# Mutating a nanobody against a DUF4296 domain-containing protein

A surface that mixes hydrophobic and charged side chains poses a chemical problem: a binder must cover the nonpolar groups without stranding the charges away from water or a partner. The largely helical site studied here, on a DUF4296 domain-containing protein from Cytophagales, was such a surface. All structures and binding effects below were computed, and none was measured.

Target sequence: MKKTIFFFVFVIGVISCGDDKAPPYLLSEDEMVGVMVDIHMAEGMASSLPVSYDSSKKLYPLFESRVFEKHQVTDTTYTKSLEFYLRDTEKMKELYGRVIDSLNVKEKIGQEED

Starting nanobody: QVQLVESGGGLVQAGGSLRLSCAASGFTTSDVIMAWYRQAPGKQRELVAAIDTDGKTVYADFVKGRFTISRGNAKNTVYLQMNSLSVEDTAVYYCATFEFGPDMTVSQYWGQGTQVTVSS

The predicted pose of the binder on its target:
């Protein structure tokens, strides 16, 4: 049932129906999933280092920059794209499901190669 | 094969200075994140400074402007200039690198460390 989505739209107070054209900066769904997968990888790698927690937090922004460079995107483009997709809760759940699936595949491949 | 060799450690009086060097082989230091870490006895290894491929730097809060990380591209070497040293800076200092693969897996490499001892 879509009643929950209707309730959230009413709370925002902006009529978003019909006229939200994809802005020219918007990452496609496939690109968005690819960046999100790699962001989670970078977060996991930073947190798994054999160092203090504060040290991992200080390093993470550098790891994040490597993700953006690989995908040829800016921090701003990623952030704006994420904000765009977050407006549609059902779409965002779908994208995140694809992220989880991709992370599970990467984990299994890494375990077998070891 | 990747190798990191630290040098420049030693004994120094409080208020003094040291310059640590990390000579790298098997990769180009400007292509990866390079970092200095330290570990005092009984403590966790902690970040001192890091430098990204574009020259952007990060420092731990305890550095308080006393240390500077830099890259010497001609020698494929990363430096840590340490000024205004205090007894609390006594530790083994490690050079580290983080190399990202095409699938964003991270290979980490660590040097053997160089001892820095600050006497009061």
């Amino acid at each position: 049932m879509k009643k929950t989505i209707f309730f959230f739209v009413f709370v925002i107070g902006v009529i978003s129906c019909g006229d939200d054209k994809a802005p020219p900066y918007l990452l496609s769904e496939d690109e968005m999933v690819g960046v999100m997968v790699d962001i989670h990888m970078a977060e996991g790698m930073a947190s798994s280092l054999p160092v203090s927690y504060d040290s991992s937090k200080k390093l993470y922004p550098l790891f994040e920059s490597r993700v953006f460079e690989k995908h040829q995107v800016t921090d701003t483009t990623y952030t704006k794209s994420l904000e765009f997709y977050l407006r549609d809760t059902e779409k965002m759940k779908e994208l995140y499901g694809r992220v989880i699936d991709s992370l599970n595949v990467k984990e299994k491949i890494g375990q077998e190669e070891d | 094969q990747v190798q990191l060799v630290e040098s420049g450690g030693g004994l120094v009086q409080a208020g003094g200075s040291l310059r640590l060097s990390c000579a790298a082989s098997g990769f180009t230091t400007s292509d990866v994140i390079m970092a200095w870490y330290r570990q005092a006895p009984g403590k966790q290894r902690e970040l001192v400074a890091a430098i990204d491929t574009d020259g952007k730097t990060v420092y731990a809060d305890f550095v308080k402007g006393r240390f500077t990380i830099s890259r010497g591209n001609a020698k494929n070497t990363v430096y840590l200039q340490m000024n205004s040293l205090s007894v609390e800076d006594t530790a083994v200092y490690y050079c580290a690198t983080f190399e990202f693969g095409p699938d964003m897996t991270v290979s980490q490499y660590w040097g053997q460390g160089t001892q820095v001892t600050v006497s009061s």

Residues were numbered sequentially along each chain, not by an antibody scheme. Each round mutated the incumbent, the best binder so far, and was judged against it.

## Round 1: M104H

The predicted effect of M104H was stronger binding, and the mutant became the incumbent. In CDR3, methionine had rested against target D38, R66, V67 and K70. Histidine instead met target G34, V37, D38 and K106 and hydrogen-bonded to D38. That polar pairing may have outweighed a lost backbone hydrogen bond from binder P102 to target K70.

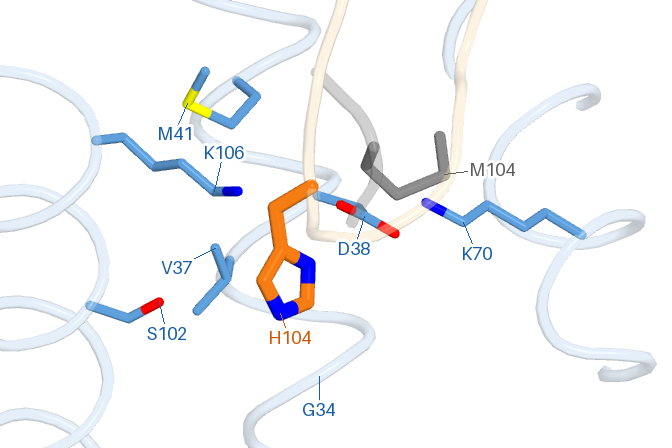
M104H, with the old binder laid onto the new pose: old side chain gray, new one orange, and target residues, including V37, D38 and K106, blue. Throughout, dashed lines are the polar contacts of just the one model drawn; the description keeps to bonds found in a majority of the models.

## Round 2: F98W and S107M

Given F98W and S107M, both in CDR3, the binder was expected to bind far worse, and neither was kept. Tryptophan retained target M45 and F63 but lost L49 and L59, while position 107 gave up a marginal contact with M45. The larger ring may have fitted this hydrophobic patch poorly, although its effect was not isolated.

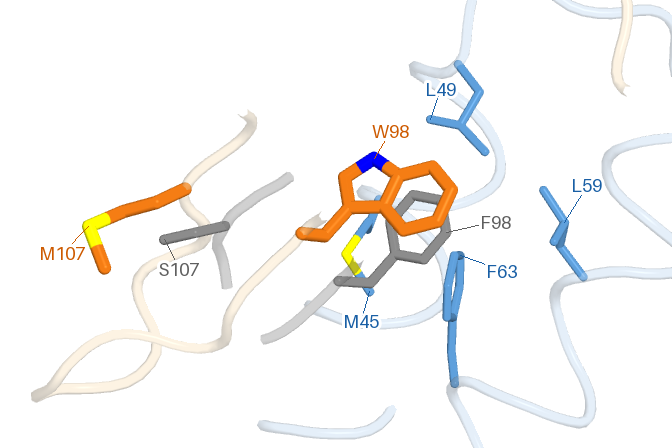
F98W and S107M with target M45, L49, L59 and F63.

## Round 3: T53N

The predicted effect of T53N on affinity was beneficial, and it was carried forward. Both side chains at this CDR2 position hydrogen-bonded to target R66, so the gain may have been indirect. Binder D31 acquired a salt bridge to R66 and binder L47 reached target K58 and L59, although some CDR3 contacts with target A42 and M45 lapsed.

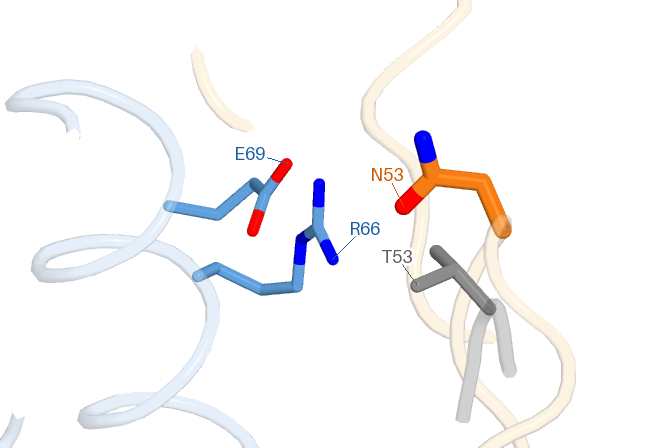
T53N with target R66 and E69.

## Round 4: D52N

Our calculations indicated that D52N disfavored complex formation, so the incumbent stood. The CDR2 aspartate had lain against target L62 and R66, forming a salt bridge with the latter, whereas asparagine only grazed L62 and S65. Because the amide is similar in size, the missing negative charge was the likeliest cause.

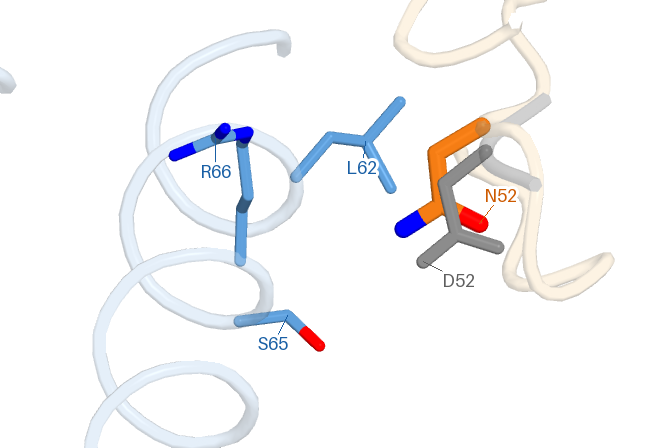
D52N with target L62, S65 and R66.

## Round 5: F100Y

F100Y made predicted binding much weaker and was dropped. The CDR3 ring still lay against target F63 and R66, and the new hydroxyl hydrogen-bonded to the F63 backbone. These contacts did not explain the loss, though stripping water from the hydroxyl may have cost more than the bond returned.

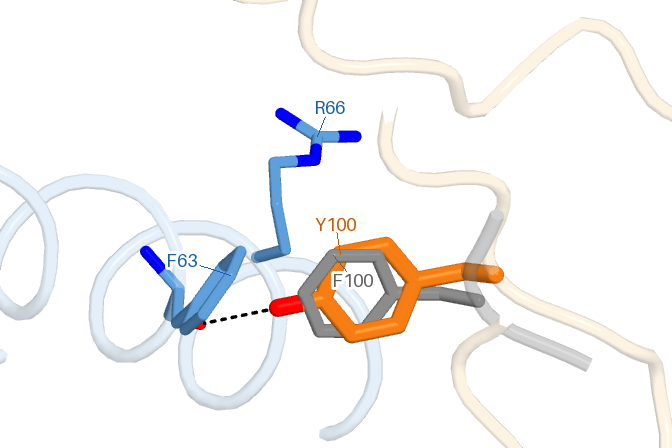
F100Y with target F63 and R66.

## Round 6: I33D and F98L

The expected effect of I33D with F98L was much weaker binding, and both were discarded. In CDR1, position 33 traded nonpolar contact with target L62, F63 and R66 for a salt bridge to R66. Leucine at 98 kept target L59 but lost L49 and F63. Both changes withdrew hydrophobic cover, and either could have been responsible.

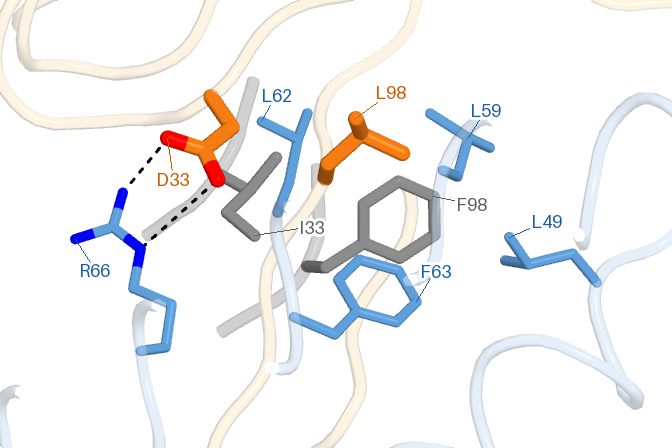
I33D and F98L with target L49, L59, L62, F63 and R66.

## Round 7: N53Y

With N53Y, the binder was expected to bind worse, so asparagine stayed. The hydrogen bond to target R66 disappeared, and tyrosine found no lasting contact in its place. A small polar side chain appeared to suit this position better than a bulky ring.

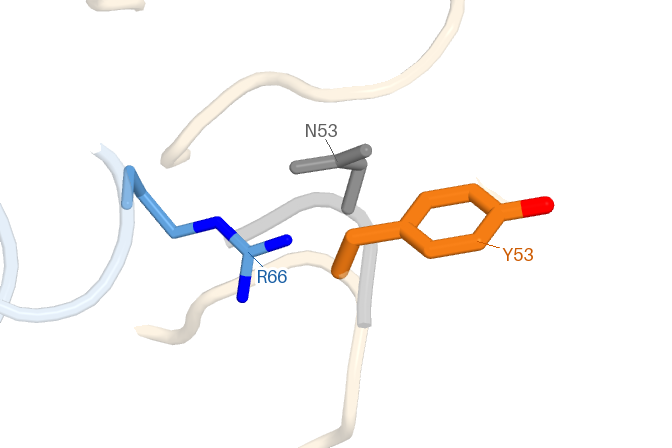
N53Y with target R66.

## Round 8: H104M and V106I

The computed effect of H104M and V106I on affinity was beneficial, and both joined T53N in the incumbent. Restoring methionine exchanged hydrogen bonds to target D38 and K70 for close contact with D38, R66, V67 and K70. Nearby in CDR3, valine had touched only target M45, while isoleucine also reached A42 and F63. Its extra carbon plausibly filled hydrophobic space, but V106I was never tested alone.

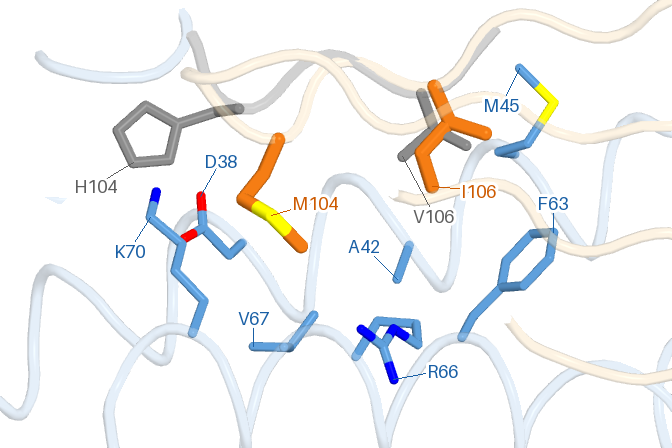
H104M and V106I with target D38, A42, M45, F63, R66, V67 and K70.

## Round 9: T105P

Our calculations indicated that T105P disfavored complex formation, and it was not retained. The CDR3 threonine had sat against target M41, which proline merely brushed, and binder M104 lost contact with target R66. Proline's constrained backbone may have distorted this stretch of the loop.

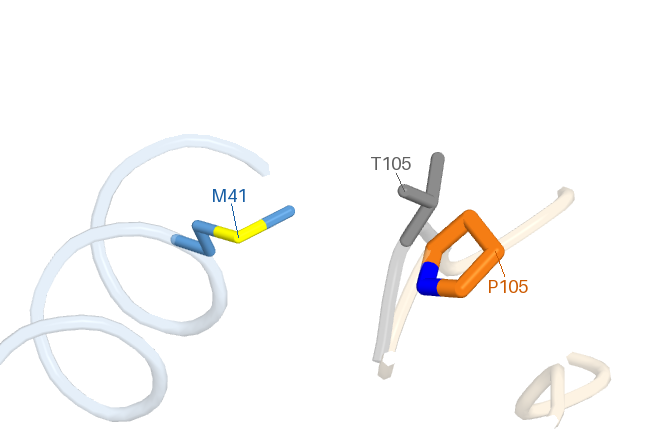
T105P with target M41.

## Round 10: N53R and T105P

Together, N53R and T105P made modelled binding much weaker, leaving the incumbent unchanged. Asparagine had by now only skimmed target R66. Arginine formed a salt bridge with target E69 but pressed its positive charge close to R66, while proline again loosened contact with target M41. The pair fared worse than T105P alone, suggesting an added penalty from charge repulsion.

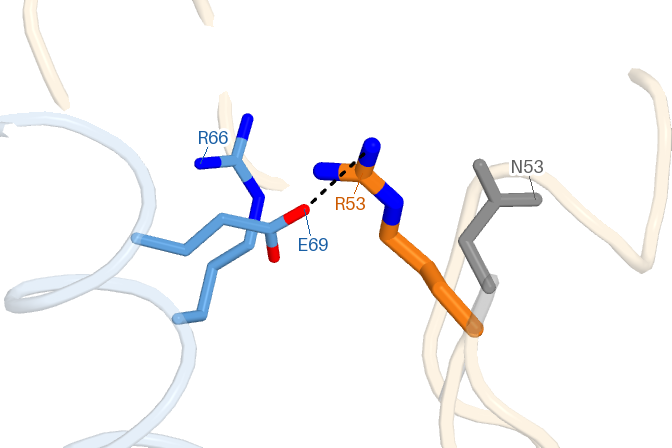
N53R with target R66 and E69.

## Round 11: T28K and Q108A

The computed effect of T28K with Q108A was much weaker binding, and neither was adopted. Position 28 in CDR1 had no persistent target contact before or after. The CDR3 glutamine had leaned on target M45 and L49, which alanine scarcely reached. Truncation offered the more direct explanation, but an indirect effect of lysine remained possible, and binder D31 also lost its salt bridge to target R66.

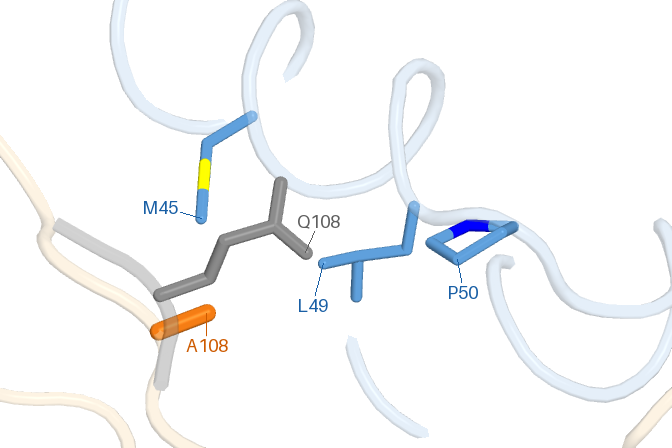
Q108A with target M45, L49 and P50.

## Round 12: D52E and D103S

Given D52E and D103S, the binder was predicted to bind worse, and the incumbent held. Glutamate kept the charge at 52 but lost the salt bridge to target R66, as did binder D54. In CDR3, serine preserved the backbone hydrogen bond to target K106. The contacts pointed toward glutamate's extra length, without excluding a cost from D103S.

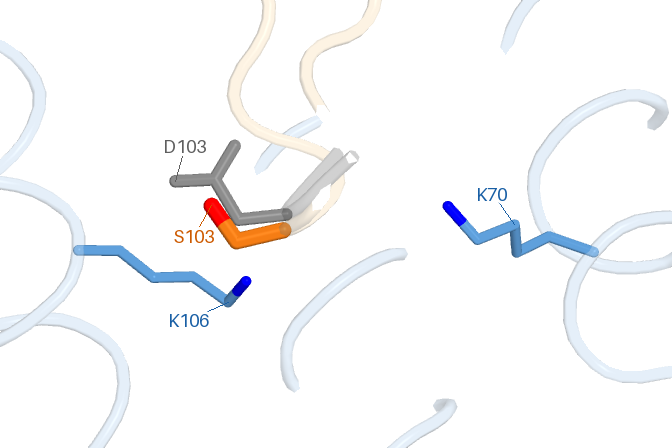
D103S with target K70 and K106.

## Round 13: F100Q

The expected effect of F100Q on affinity was strongly detrimental, so phenylalanine remained. Glutamine stayed against target R66 but lost F63. Binder D52 also parted from R66, and binder I106 from target A42. The ring therefore seemed both to cover target F63 and to support neighboring contacts.

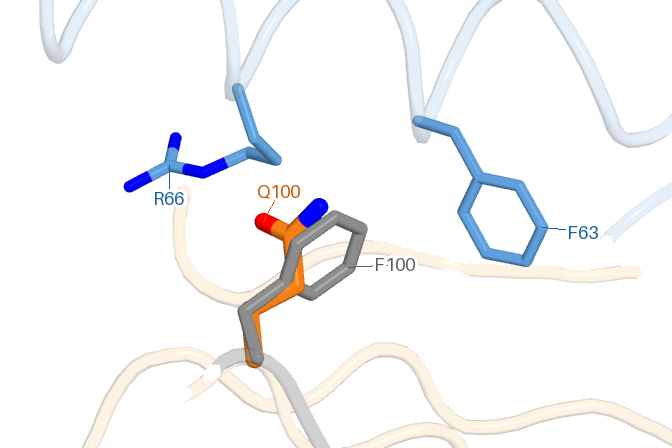
F100Q with target F63 and R66.

## Round 14: D54N and F100L

Our calculations indicated that D54N with F100L strongly disfavored complex formation, and both were dropped. In CDR2, asparagine turned an unfavorable approach to target E69 into a hydrogen bond but forfeited the salt bridge to target R66. Leucine, like glutamine, lost target F63. Hydrophobicity alone may have been insufficient at 100, although the two effects were not separated.

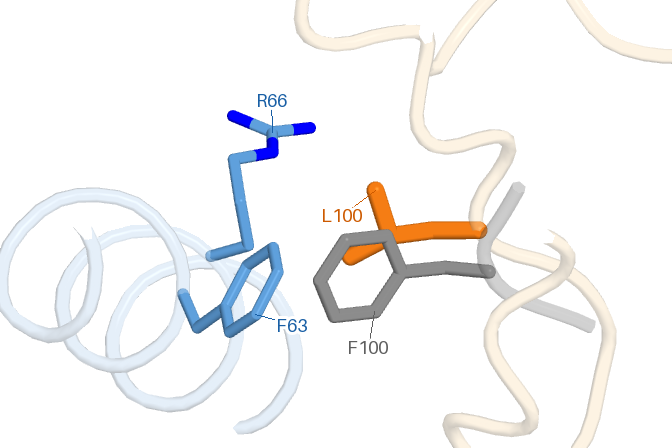
F100L with target F63 and R66.

## Round 15: F98W and T105S

F98W and T105S made predicted binding weaker and were not carried forward. This time tryptophan kept target L49, L59 and F63 and added M45, although binder L47 lost L59. Serine, lacking threonine's methyl group, no longer engaged target M41. Either crowding by the ring or the missing methyl could have accounted for the result.

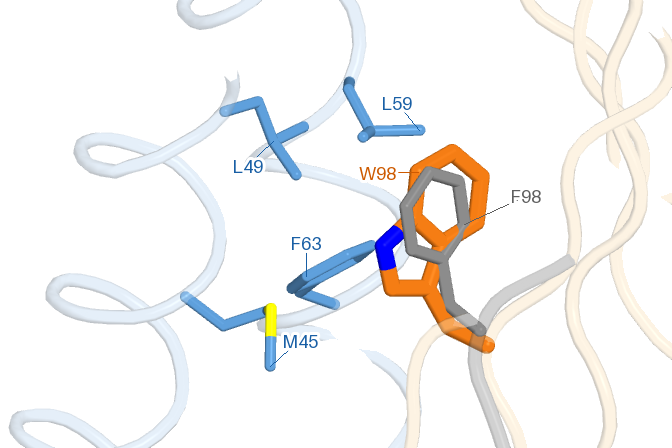
F98W with target M45, L49, L59 and F63.

## Round 16: I33T and D52E

The predicted effect of I33T with D52E was much weaker binding, so the incumbent stayed. Isoleucine had covered target L62 and F63, whereas threonine made only glancing contact with L62 and R66. Here glutamate maintained the salt bridge to target R66, but binder D54 again lost its own. Reduced hydrophobic cover and a disturbed acidic cluster may both have contributed.

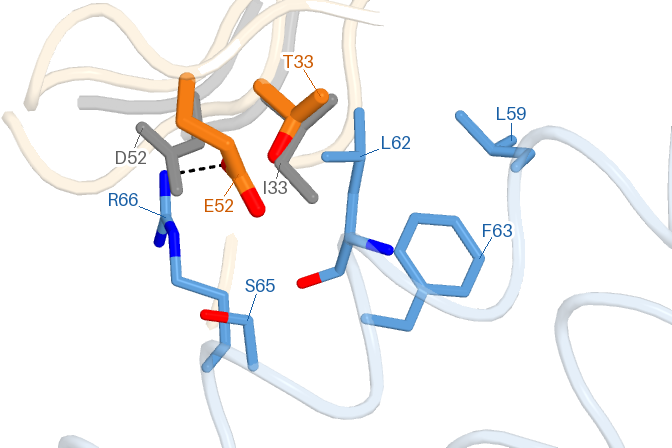
I33T and D52E with target L59, L62, F63, S65 and R66.

## Round 17: M104K

With M104K, the binder was expected to bind far worse, and the mutation was rejected. Lysine abandoned methionine's contacts with target D38, R66, V67 and K70 and only grazed M41. Binder D31 and D52 also lost their salt bridges to R66. A positive charge was probably unwelcome beside target R66 and K70, where both methionine and the usually neutral histidine had been accommodated.

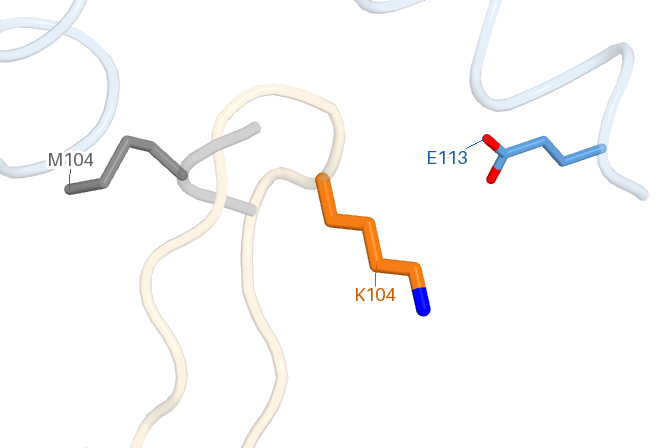
M104K, with the old binder laid onto the new pose and target E113 drawn.

## The final design and what the target favored

The best design arose in round 8 and ranked far above the start, with a confidently predicted interface. It carried T53N and V106I, position 104 having returned to methionine.

Final nanobody: QVQLVESGGGLVQAGGSLRLSCAASGFTTSDVIMAWYRQAPGKQRELVAAIDNDGKTVYADFVKGRFTISRGNAKNTVYLQMNSLSVEDTAVYYCATFEFGPDMTISQYWGQGTQVTVSS

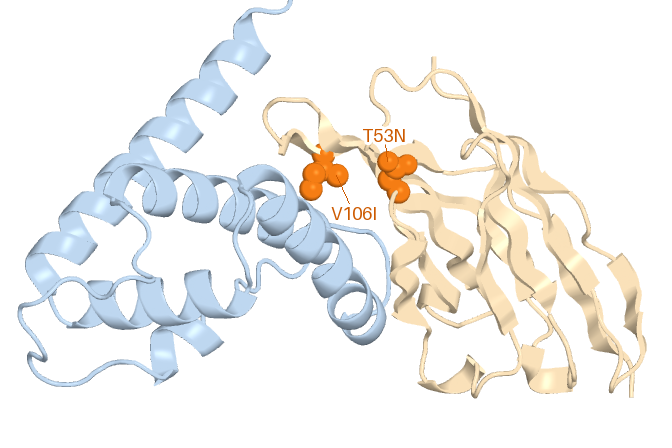
The final complex, with the target pale blue, the binder pale orange, and the side chains changed by T53N and V106I as orange spheres.

The predictions favored a closely fitted hydrophobic core, with binder I33, F98, F100 and I106 gathered around target F63 and extending to A42, M45, L49, L59 and L62. Phenylalanine was preferred at 100, where even tyrosine was costly. Support for phenylalanine at 98 and isoleucine at 33 and 106 came only from paired mutations. Binder T105 and Q108 continued this surface over target M41, M45 and L49, and position 104 accepted methionine or histidine.

Beside the core, the predictions favored negative charge around target R66, supplied by binder D31, D52 and D54, with aspartate preferred at 52 and a small, neutral asparagine at 53. Binder framework residues Y37, Q44, R45, L47 and W110 engaged the target from P50 to L59, and binder D61 paired with target K58, but none of these was varied.

The changes to avoid, on these predictions, were positive charge at binder positions 53 or 104, a bulky ring at 53, neutralized or lengthened acids near target R66, proline at 105, and smaller, bulkier or more polar replacements for the side chains of the finished hydrophobic core.